# Recognition of a sea urchin leucine-rich repeat protein by a minibinder

Target, leucine-rich repeat-containing protein 20 from Euechinoidea: MTALLKMAAEAVTRVVLRCEKAQEDKQLDLSSCLLEAVPQAVYHLLRNTELSTLDLSHNALTIISKKLPLKFPKVTALNVSDNKVEKLPDEINEMTLLETLNVSHNQLSTLPESFYELPALRILDLSHNVITDLDASKLCGMPGIQEINLEHNPLPGDICTQLLQLSQESNIKLLISEPPSSDHMD

Starting minibinder, 70 residues: DDDDDDDDDDDDDEDLRELREFFRIIFAELEEKGSSFSPKAIALLALDIMPGKNREPVMAVVEELMREYR

Predicted starting complex, target first:
């Protein structure tokens, strides 16, 4: 038996055991599991489990299926950092208890309109994406929002100006990239 | 004048042998750790994680191993 076959068997075993742990403690850790998508079997295996945390970081996800917010609406902390995600599902607003969202180091260009309807979001990490457009008034107006990290995104200057002003007015901790480095050091 | 039958029979047999060993490792380890998930659910999870595997051979192998397990 090849080492590759054994490594693949260990990867499957790892996911199974993490799903079983989540049945007990409601915390599903699928980080670093070489996933290109959340396995459909995970939604079935955990259909009677109300997850409180979900970690999908450090995989190769390209999409977040609408099944995730519909099947796990009680999640309060979602980590999808370090993937290849281009869009959040429109159903994200079904996660009405979501307080912490980390989608840093992905390929997001914008946010769905339903995103601004999240009622409990407090900590948002959108750093290291390709966001070129968002609604600064709606983002900073989200109830209870406390921290927004938008560092390393190609945000237009007018949006950056709005974000800086609105975050000061609303007492939001805003992290945003410095303007492009000057090519004039003298 | 027989048909050429060397098209993939040896590869299919080796693929099934590898698939059998693959699931035997998984089921042995999960039984040792006291997993309660059904072997069928584990097979479906493996299909989702390991692209390129056909459902029918996977489910057939898993059913075979379940008969041995009993």

## The site

The site was a largely nonpolar surface formed by the target's N-terminal helix and a neighboring segment around its Pro39 and Ala41. The binder's first helix lay along target Leu5, Ala9, Thr13 and Leu17, and its second covered target Val12, Val15, Val16 and Pro39. The loop joining them made hydrogen bonds to target Glu20.

All structures and effects on binding described here came from computation, not experiment. Each mutant was compared with the parent sequence, the best design up to that point, and its changes were carried forward only where stated.

## K33I

Binder Lys33, at the end of the first helix, rested against target Leu17. Replacing it with isoleucine left predicted affinity about the same. Isoleucine kept the contact, and binder Ser36 gained a hydrogen bond to target Gln23. The aliphatic part of lysine apparently served this spot just as well.

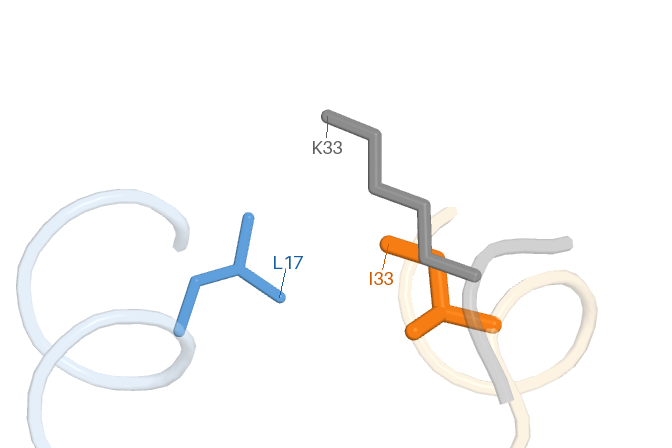
K33I beside target Leu17, with the old side chain in gray, the new one in orange and the target in blue. Only one of the repeated predictions is pictured each time, with dashes for its possible hydrogen bonds; the description keeps to bonds found in a majority of the models.

## F37I and A46K

Binder Phe37, which touched target Val16, Cys19, Glu20, Gln23 and Leu45, became isoleucine, and binder Ala46, against target Val12, became lysine. Predicted binding was much weaker, and the complex could not be modelled reliably. A long, charged side chain may not fit against Val12, although the two effects were not separated.

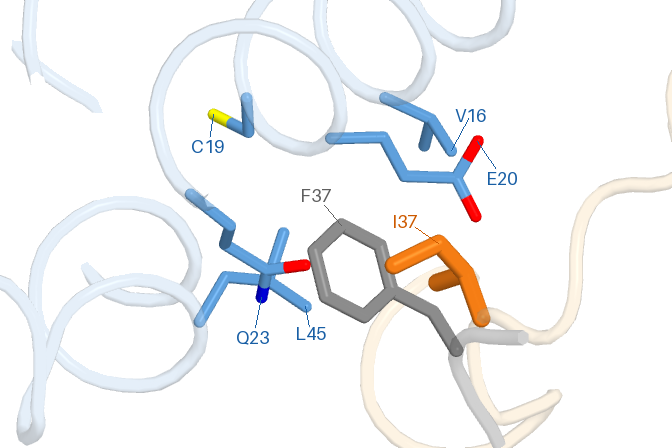
F37I with target Val16, Cys19, Glu20, Gln23 and Leu45.

## L45G

Glycine replaced binder Leu45, which projected from the second helix toward target Val15, Val16, Pro39 and Ala41. Predicted affinity fell sharply, and no dependable binding mode emerged. Removing the side chain probably left a hydrophobic hollow unfilled, and glycine may also have loosened the helix.

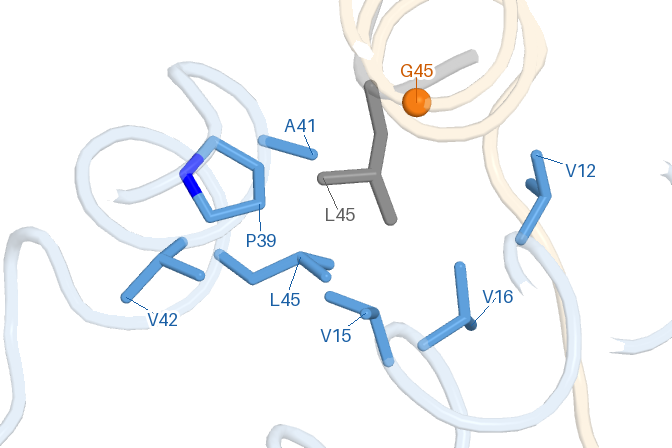
L45G among target Val12, Val15, Val16, Pro39 and Ala41.

## E18A and L45K

The same binder leucine became lysine, while binder Glu18, which only grazed target Leu5, became alanine. The pair was computed to be highly unfavorable, leaving the binder's placement uncertain. Given the glycine result, the likelier cause was at position 45, where lysine would bring a charge among nonpolar groups.

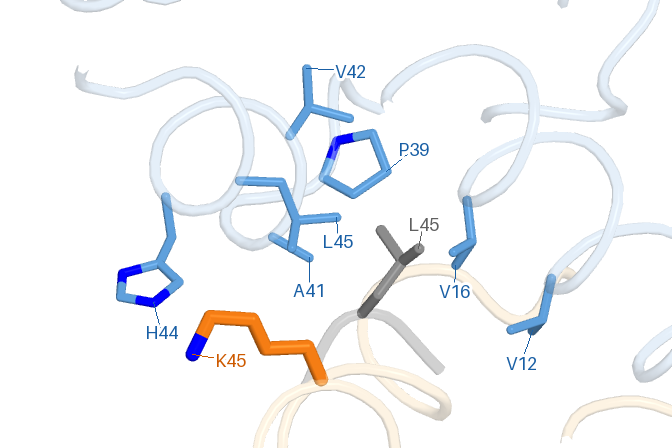
L45K with target Val12, Val16, Pro39 and Ala41.

## E18I

Binder Glu18, near target Leu5, was next changed alone to isoleucine. Predicted affinity was essentially unchanged. Isoleucine also scarcely reached Leu5, although binder Ile25 now contacted it. Position 18 seemed too peripheral to matter much.

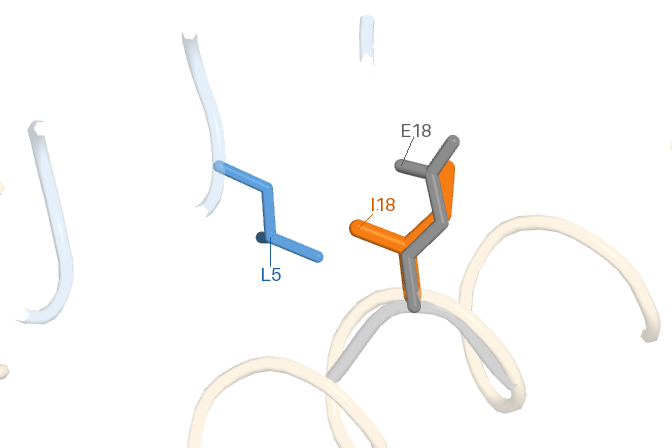
E18I near target Leu5.

## F22R, K33A and A46L

Binder Phe22, lying over target Leu5, Ala8 and Ala9, became arginine. Binder Lys33, on target Leu17, became alanine, and binder Ala46, on target Val12, became leucine. The modelled interaction got much weaker, with no trustworthy structure to inspect. Charge on a nonpolar patch or crowding at Val12 could have been responsible, but no change was isolated.

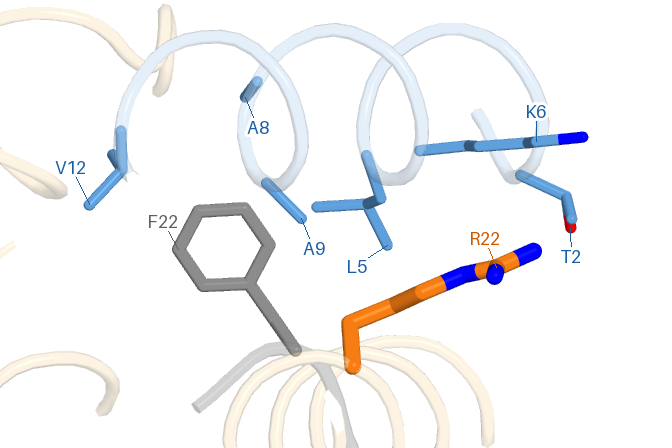
F22R with target Leu5, Ala8, Ala9 and Val12.

## I26R and L30W

In the binder's first helix, arginine replaced Ile26, which touched target Ala9 and Val12. Tryptophan replaced binder Leu30, which touched target Thr13, Val16 and Leu17. Predicted affinity decreased greatly, and the binder could not be placed with confidence. The closely fitted helices probably tolerated the buried charge, the large ring or both poorly.

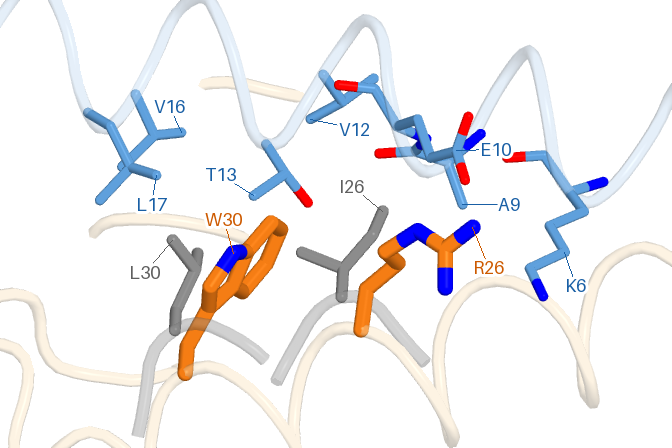
I26R and L30W laid onto the parent's pose, with target Ala9, Val12, Thr13, Val16 and Leu17.

## S36R, A41T and D48E

Binder Ser36, whose backbone bonded to target Glu20, became arginine. Binder Ala41, just within reach of target Ala41 and Leu45, became threonine. Glutamate replaced binder Asp48, which touched target Pro39 and Gln40 and hydrogen-bonded to the backbone of target Gln40 and Ala41. Predicted binding was stronger, and this mutant became the parent sequence.

Arginine retained the backbone bond, threonine settled against target Leu45, and glutamate kept the Pro39 contact and the Gln40 bond. Binder Leu45 exchanged target Val16 for Val12, binder Ile49 exchanged target Val15 for Ala8 and Ala11, and binder Ile25 left target Ala9. Threonine's added surface or the general repacking may explain the gain.

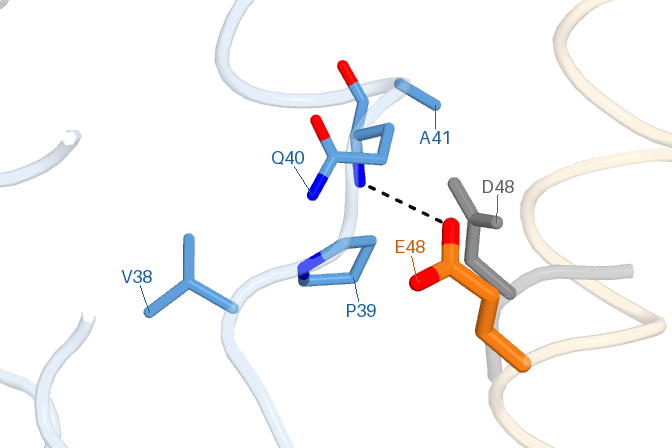
D48E beside target Val38, Pro39, Gln40 and Ala41.

## F22Y and F37A

In the new parent sequence, binder Phe22 touched target Met1, Leu5, Ala8 and Ala9, whereas binder Phe37 touched only target Val16. They became tyrosine and alanine, respectively. Predicted affinity rose, and both changes were kept.

Tyrosine still covered Leu5, Ala8 and Ala9, and the new alanine's backbone hydrogen-bonded to target Glu20. Binder Glu18, Thr41 and Leu44 gained contacts with target Met1, His44 and Ala41, respectively. A ring at position 37 was thus dispensable in this setting, and its removal may have let the loop settle.

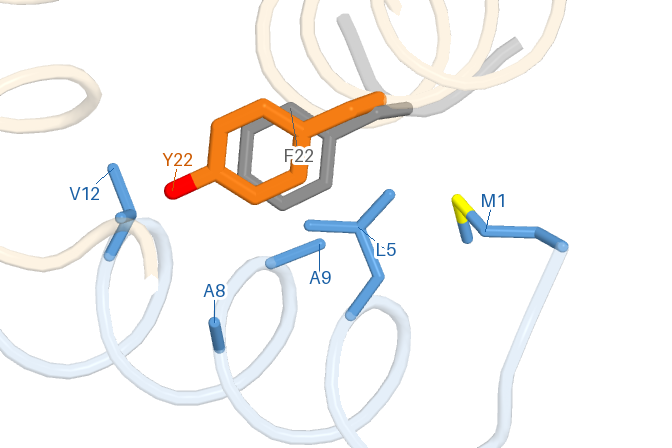
F22Y with target Met1, Leu5, Ala8, Ala9 and Val12.

## L30K and K33F

Binder Leu30, against target Thr13, Val16 and Leu17, became lysine, and binder Lys33, also on Leu17, became phenylalanine. Predicted affinity fell steeply. The ring reached Thr13 and Leu17, but the new lysine made no lasting contact. Binder Ile25 regained target Ala9, while binder Leu44 and Pro51 lost contacts. Since position 33 had accepted a hydrophobic residue before, losing the leucine was the more plausible cause.

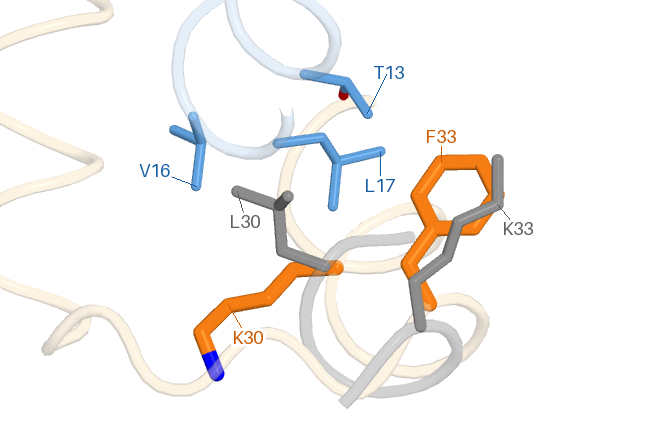
L30K and K33F with target Thr13, Val16 and Leu17.

## L19A and N54Y

Neither binder Leu19 in the first helix nor Asn54 in the third touched the target consistently. With alanine and tyrosine in their respective places, the modelled interaction got stronger, and both entered the parent sequence. Tyrosine hydrogen-bonded to target Thr2 and lay against target Leu5, while binder Leu44 and Pro51 lost contact with target Ala41 and Leu5. Extending the interface to the third helix probably helped, though the alanine may have contributed.

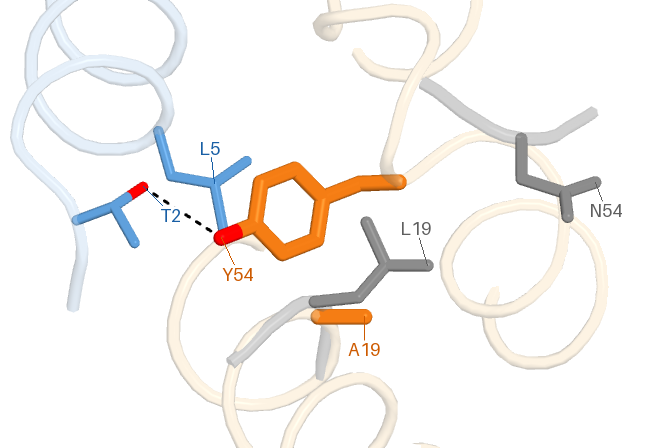
N54Y and L19A with target Thr2 and Leu5, the earlier binder laid onto the mutant's pose.

## M50V

Binder Met50, in the loop after the second helix, brushed target Ala8. Changing it to valine was computed to be favorable, and the change was carried forward. Valine itself only skimmed target Leu5 and Ala8, but binder Pro51 now rested on Ala8. The benefit was probably indirect, with the shorter, branched residue reseating the loop.

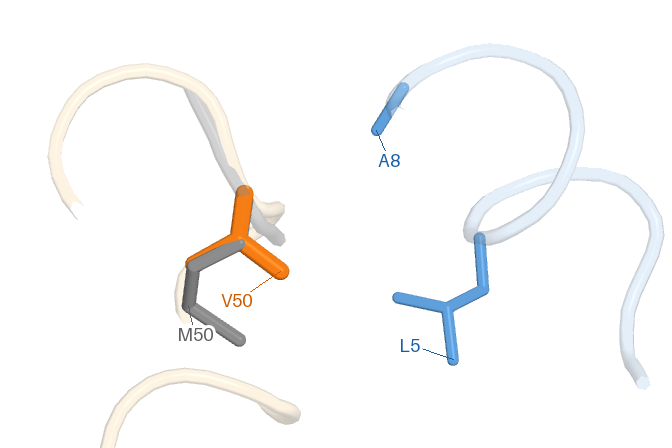
M50V near target Leu5 and Ala8.

## E18L, I25E and I49M

Binder Glu18, at the fringe of target Met1, Thr2 and Leu5, became leucine, and binder Ile25, on Met1, became glutamate. Methionine replaced binder Ile49, which touched target Ala8, Ala11, Val12 and Leu35. Predicted binding stayed about level. On the target, leucine met Thr2, glutamate kept Met1, and methionine gave up Ala8 while reaching Val15 and Pro39, apparently an even trade.

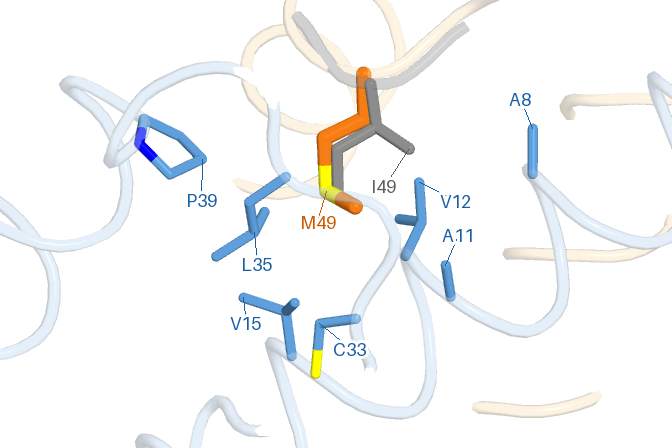
I49M among target Ala8, Ala11, Val12, Val15, Leu35 and Pro39.

## E32R and I49M

The same change at binder Ile49 was paired with arginine in place of binder Glu32, which had no stable partner on the target. Predicted affinity hardly moved. Arginine found no partner either, and methionine repeated its earlier contacts, suggesting that this recess accepted either nonpolar side chain.

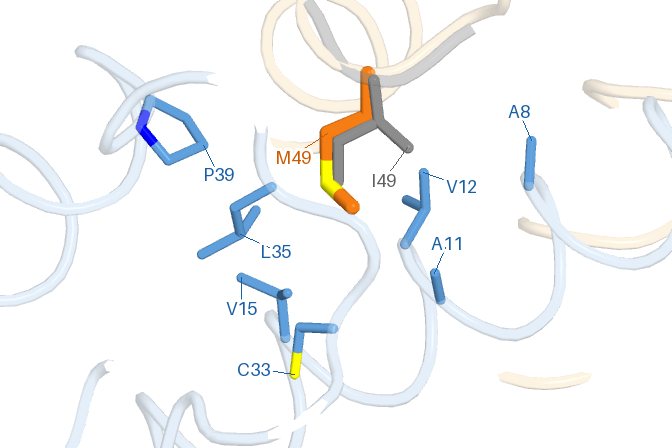
I49M with target Ala11, Val12, Val15, Leu35 and Pro39.

## L30F and L45W

Binder Leu30, on target Thr13, Val16 and Leu17, became phenylalanine. Binder Leu45, on target Val12, Val15, Pro39 and Ala41, became tryptophan. Predicted binding was far weaker.

Phenylalanine shifted from Leu17 toward Val12, and tryptophan lay on target Val16, Ala41 and Leu45. Binder Thr41 lost target Leu45, and binder Glu48 lost its packing against target Gln40 and its bond to the target Ala41 backbone. The larger rings probably wedged the second helix out of place.

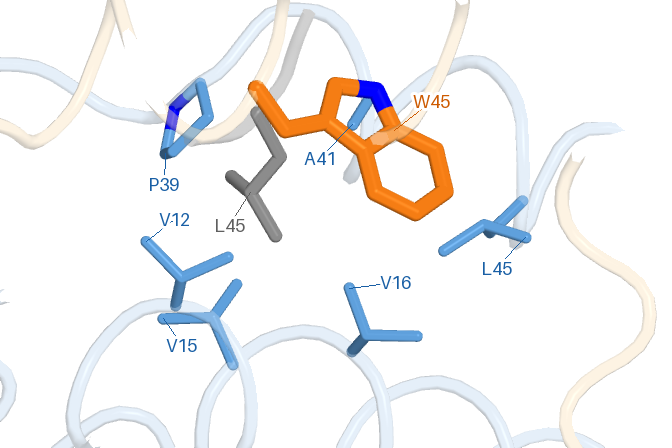
L45W with target Val12, Val15, Val16, Pro39, Ala41 and Leu45.

## R36Y

Tyrosine replaced binder Arg36, which bonded to target Glu20 through its backbone. The change was computed to be roughly neutral. Tyrosine preserved that bond, lay against target Glu20 and Gln23, and hydrogen-bonded to Gln23, while binder Ile49 gained target Val15. The added contacts did not explain the flat result, though exposed hydrogen bonds often merely replace bonds to water.

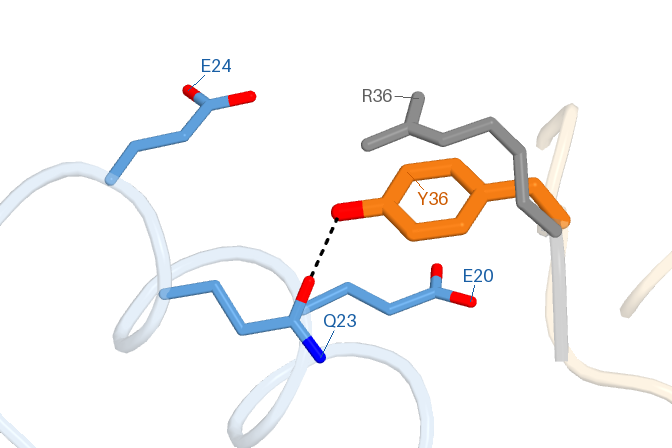
R36Y beside target Glu20, Gln23 and Glu24.

## E18L and I49M

Binder Glu18, near the target's N-terminus, and binder Ile49, in the recess by target Leu35, again became leucine and methionine, now without I25E. Predicted affinity remained similar. Leucine only grazed target Met1, Thr2 and Leu5, and methionine again traded target Ala8 for Val15 and Pro39, seemingly an equivalent fit.

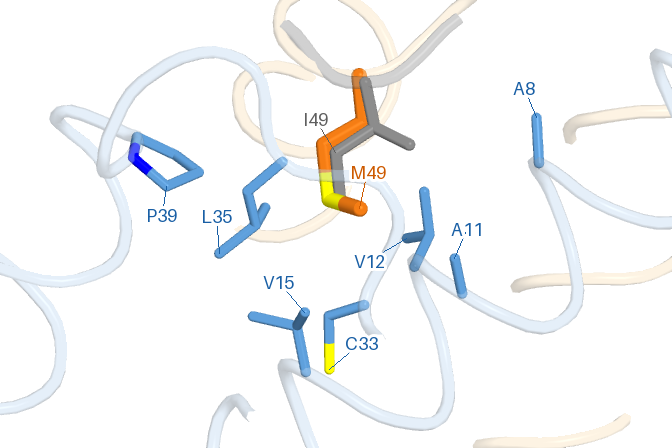
I49M near target Ala8, Val12, Val15, Leu35 and Pro39.

## E18L, I25E and P57A

Binder Glu18 and Ile25, both near target Met1, became leucine and glutamate. Alanine replaced binder Pro57, a third-helix residue without persistent target contact. The modelled interaction was about as strong as before. Contacts at these positions were unchanged, and binder Glu21 gained a hydrogen bond to the Met1 backbone, probably too exposed to add much.

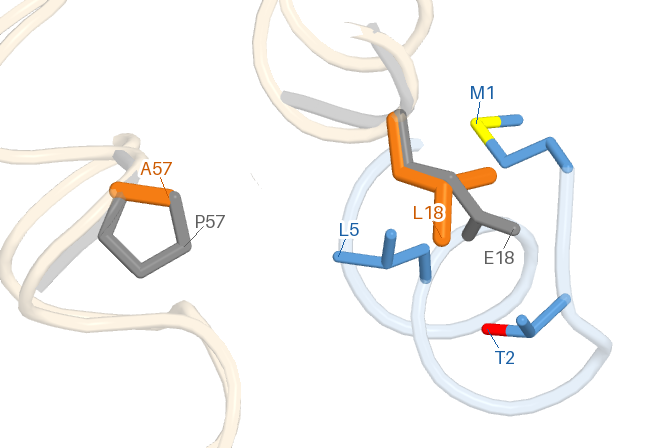
E18L and P57A with target Met1, Thr2 and Leu5.

## The resulting design

The best design arose with the M50V mutant and carried L19A, F22Y, S36R, F37A, A41T, D48E, M50V and N54Y. Its predicted binding was much stronger than that of the starting design, and its interface was modelled with confidence.

Final sequence: DDDDDDDDDDDDDEDLREAREYFRIIFAELEEKGSRASPKTIALLALEIVPGKYREPVMAVVEELMREYR

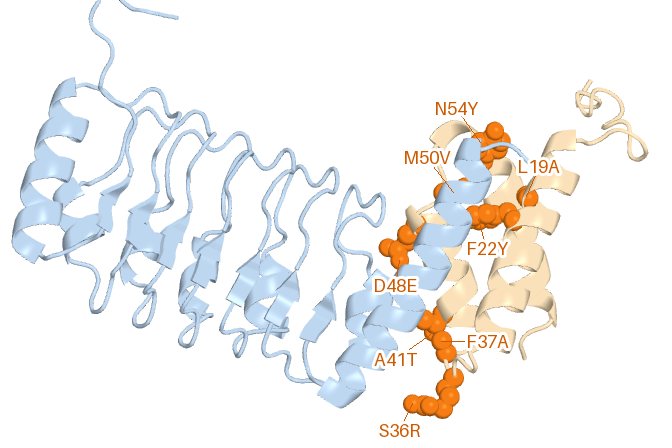
The whole final complex, with the target in pale blue, the binder in pale orange and side chains that differ from the start as orange spheres.

## What the target wants from a binder

The predictions favored a closely fitted aliphatic core, with binder Ile26, Leu30, Leu45, Ala46 and Ile49 covering the surface around target Val12 and Val16. The evidence was most direct for leucine at position 45, while position 49 also accepted methionine. An aromatic residue at binder position 22 suited the patch at target Leu5, Ala8 and Ala9.

Around this core, the favored design held target Glu20 through binder Ser35 and the backbone of positions 36 and 37. It set binder Thr41 against target Leu45, binder Glu48 against the backbone of target Gln40 and Ala41, and binder Tyr54 against target Thr2 and Leu5. Valine at binder position 50 was the only gain traced to a single change.

The changes tried at binder positions 18, 25, 32 and 57 offered no predicted benefit. The predictions argued against glycine at 45 and, on the evidence of combined changes only, against positive charge at 22, 26, 30, 45 or 46 and extra bulk at 30, 45 or 46.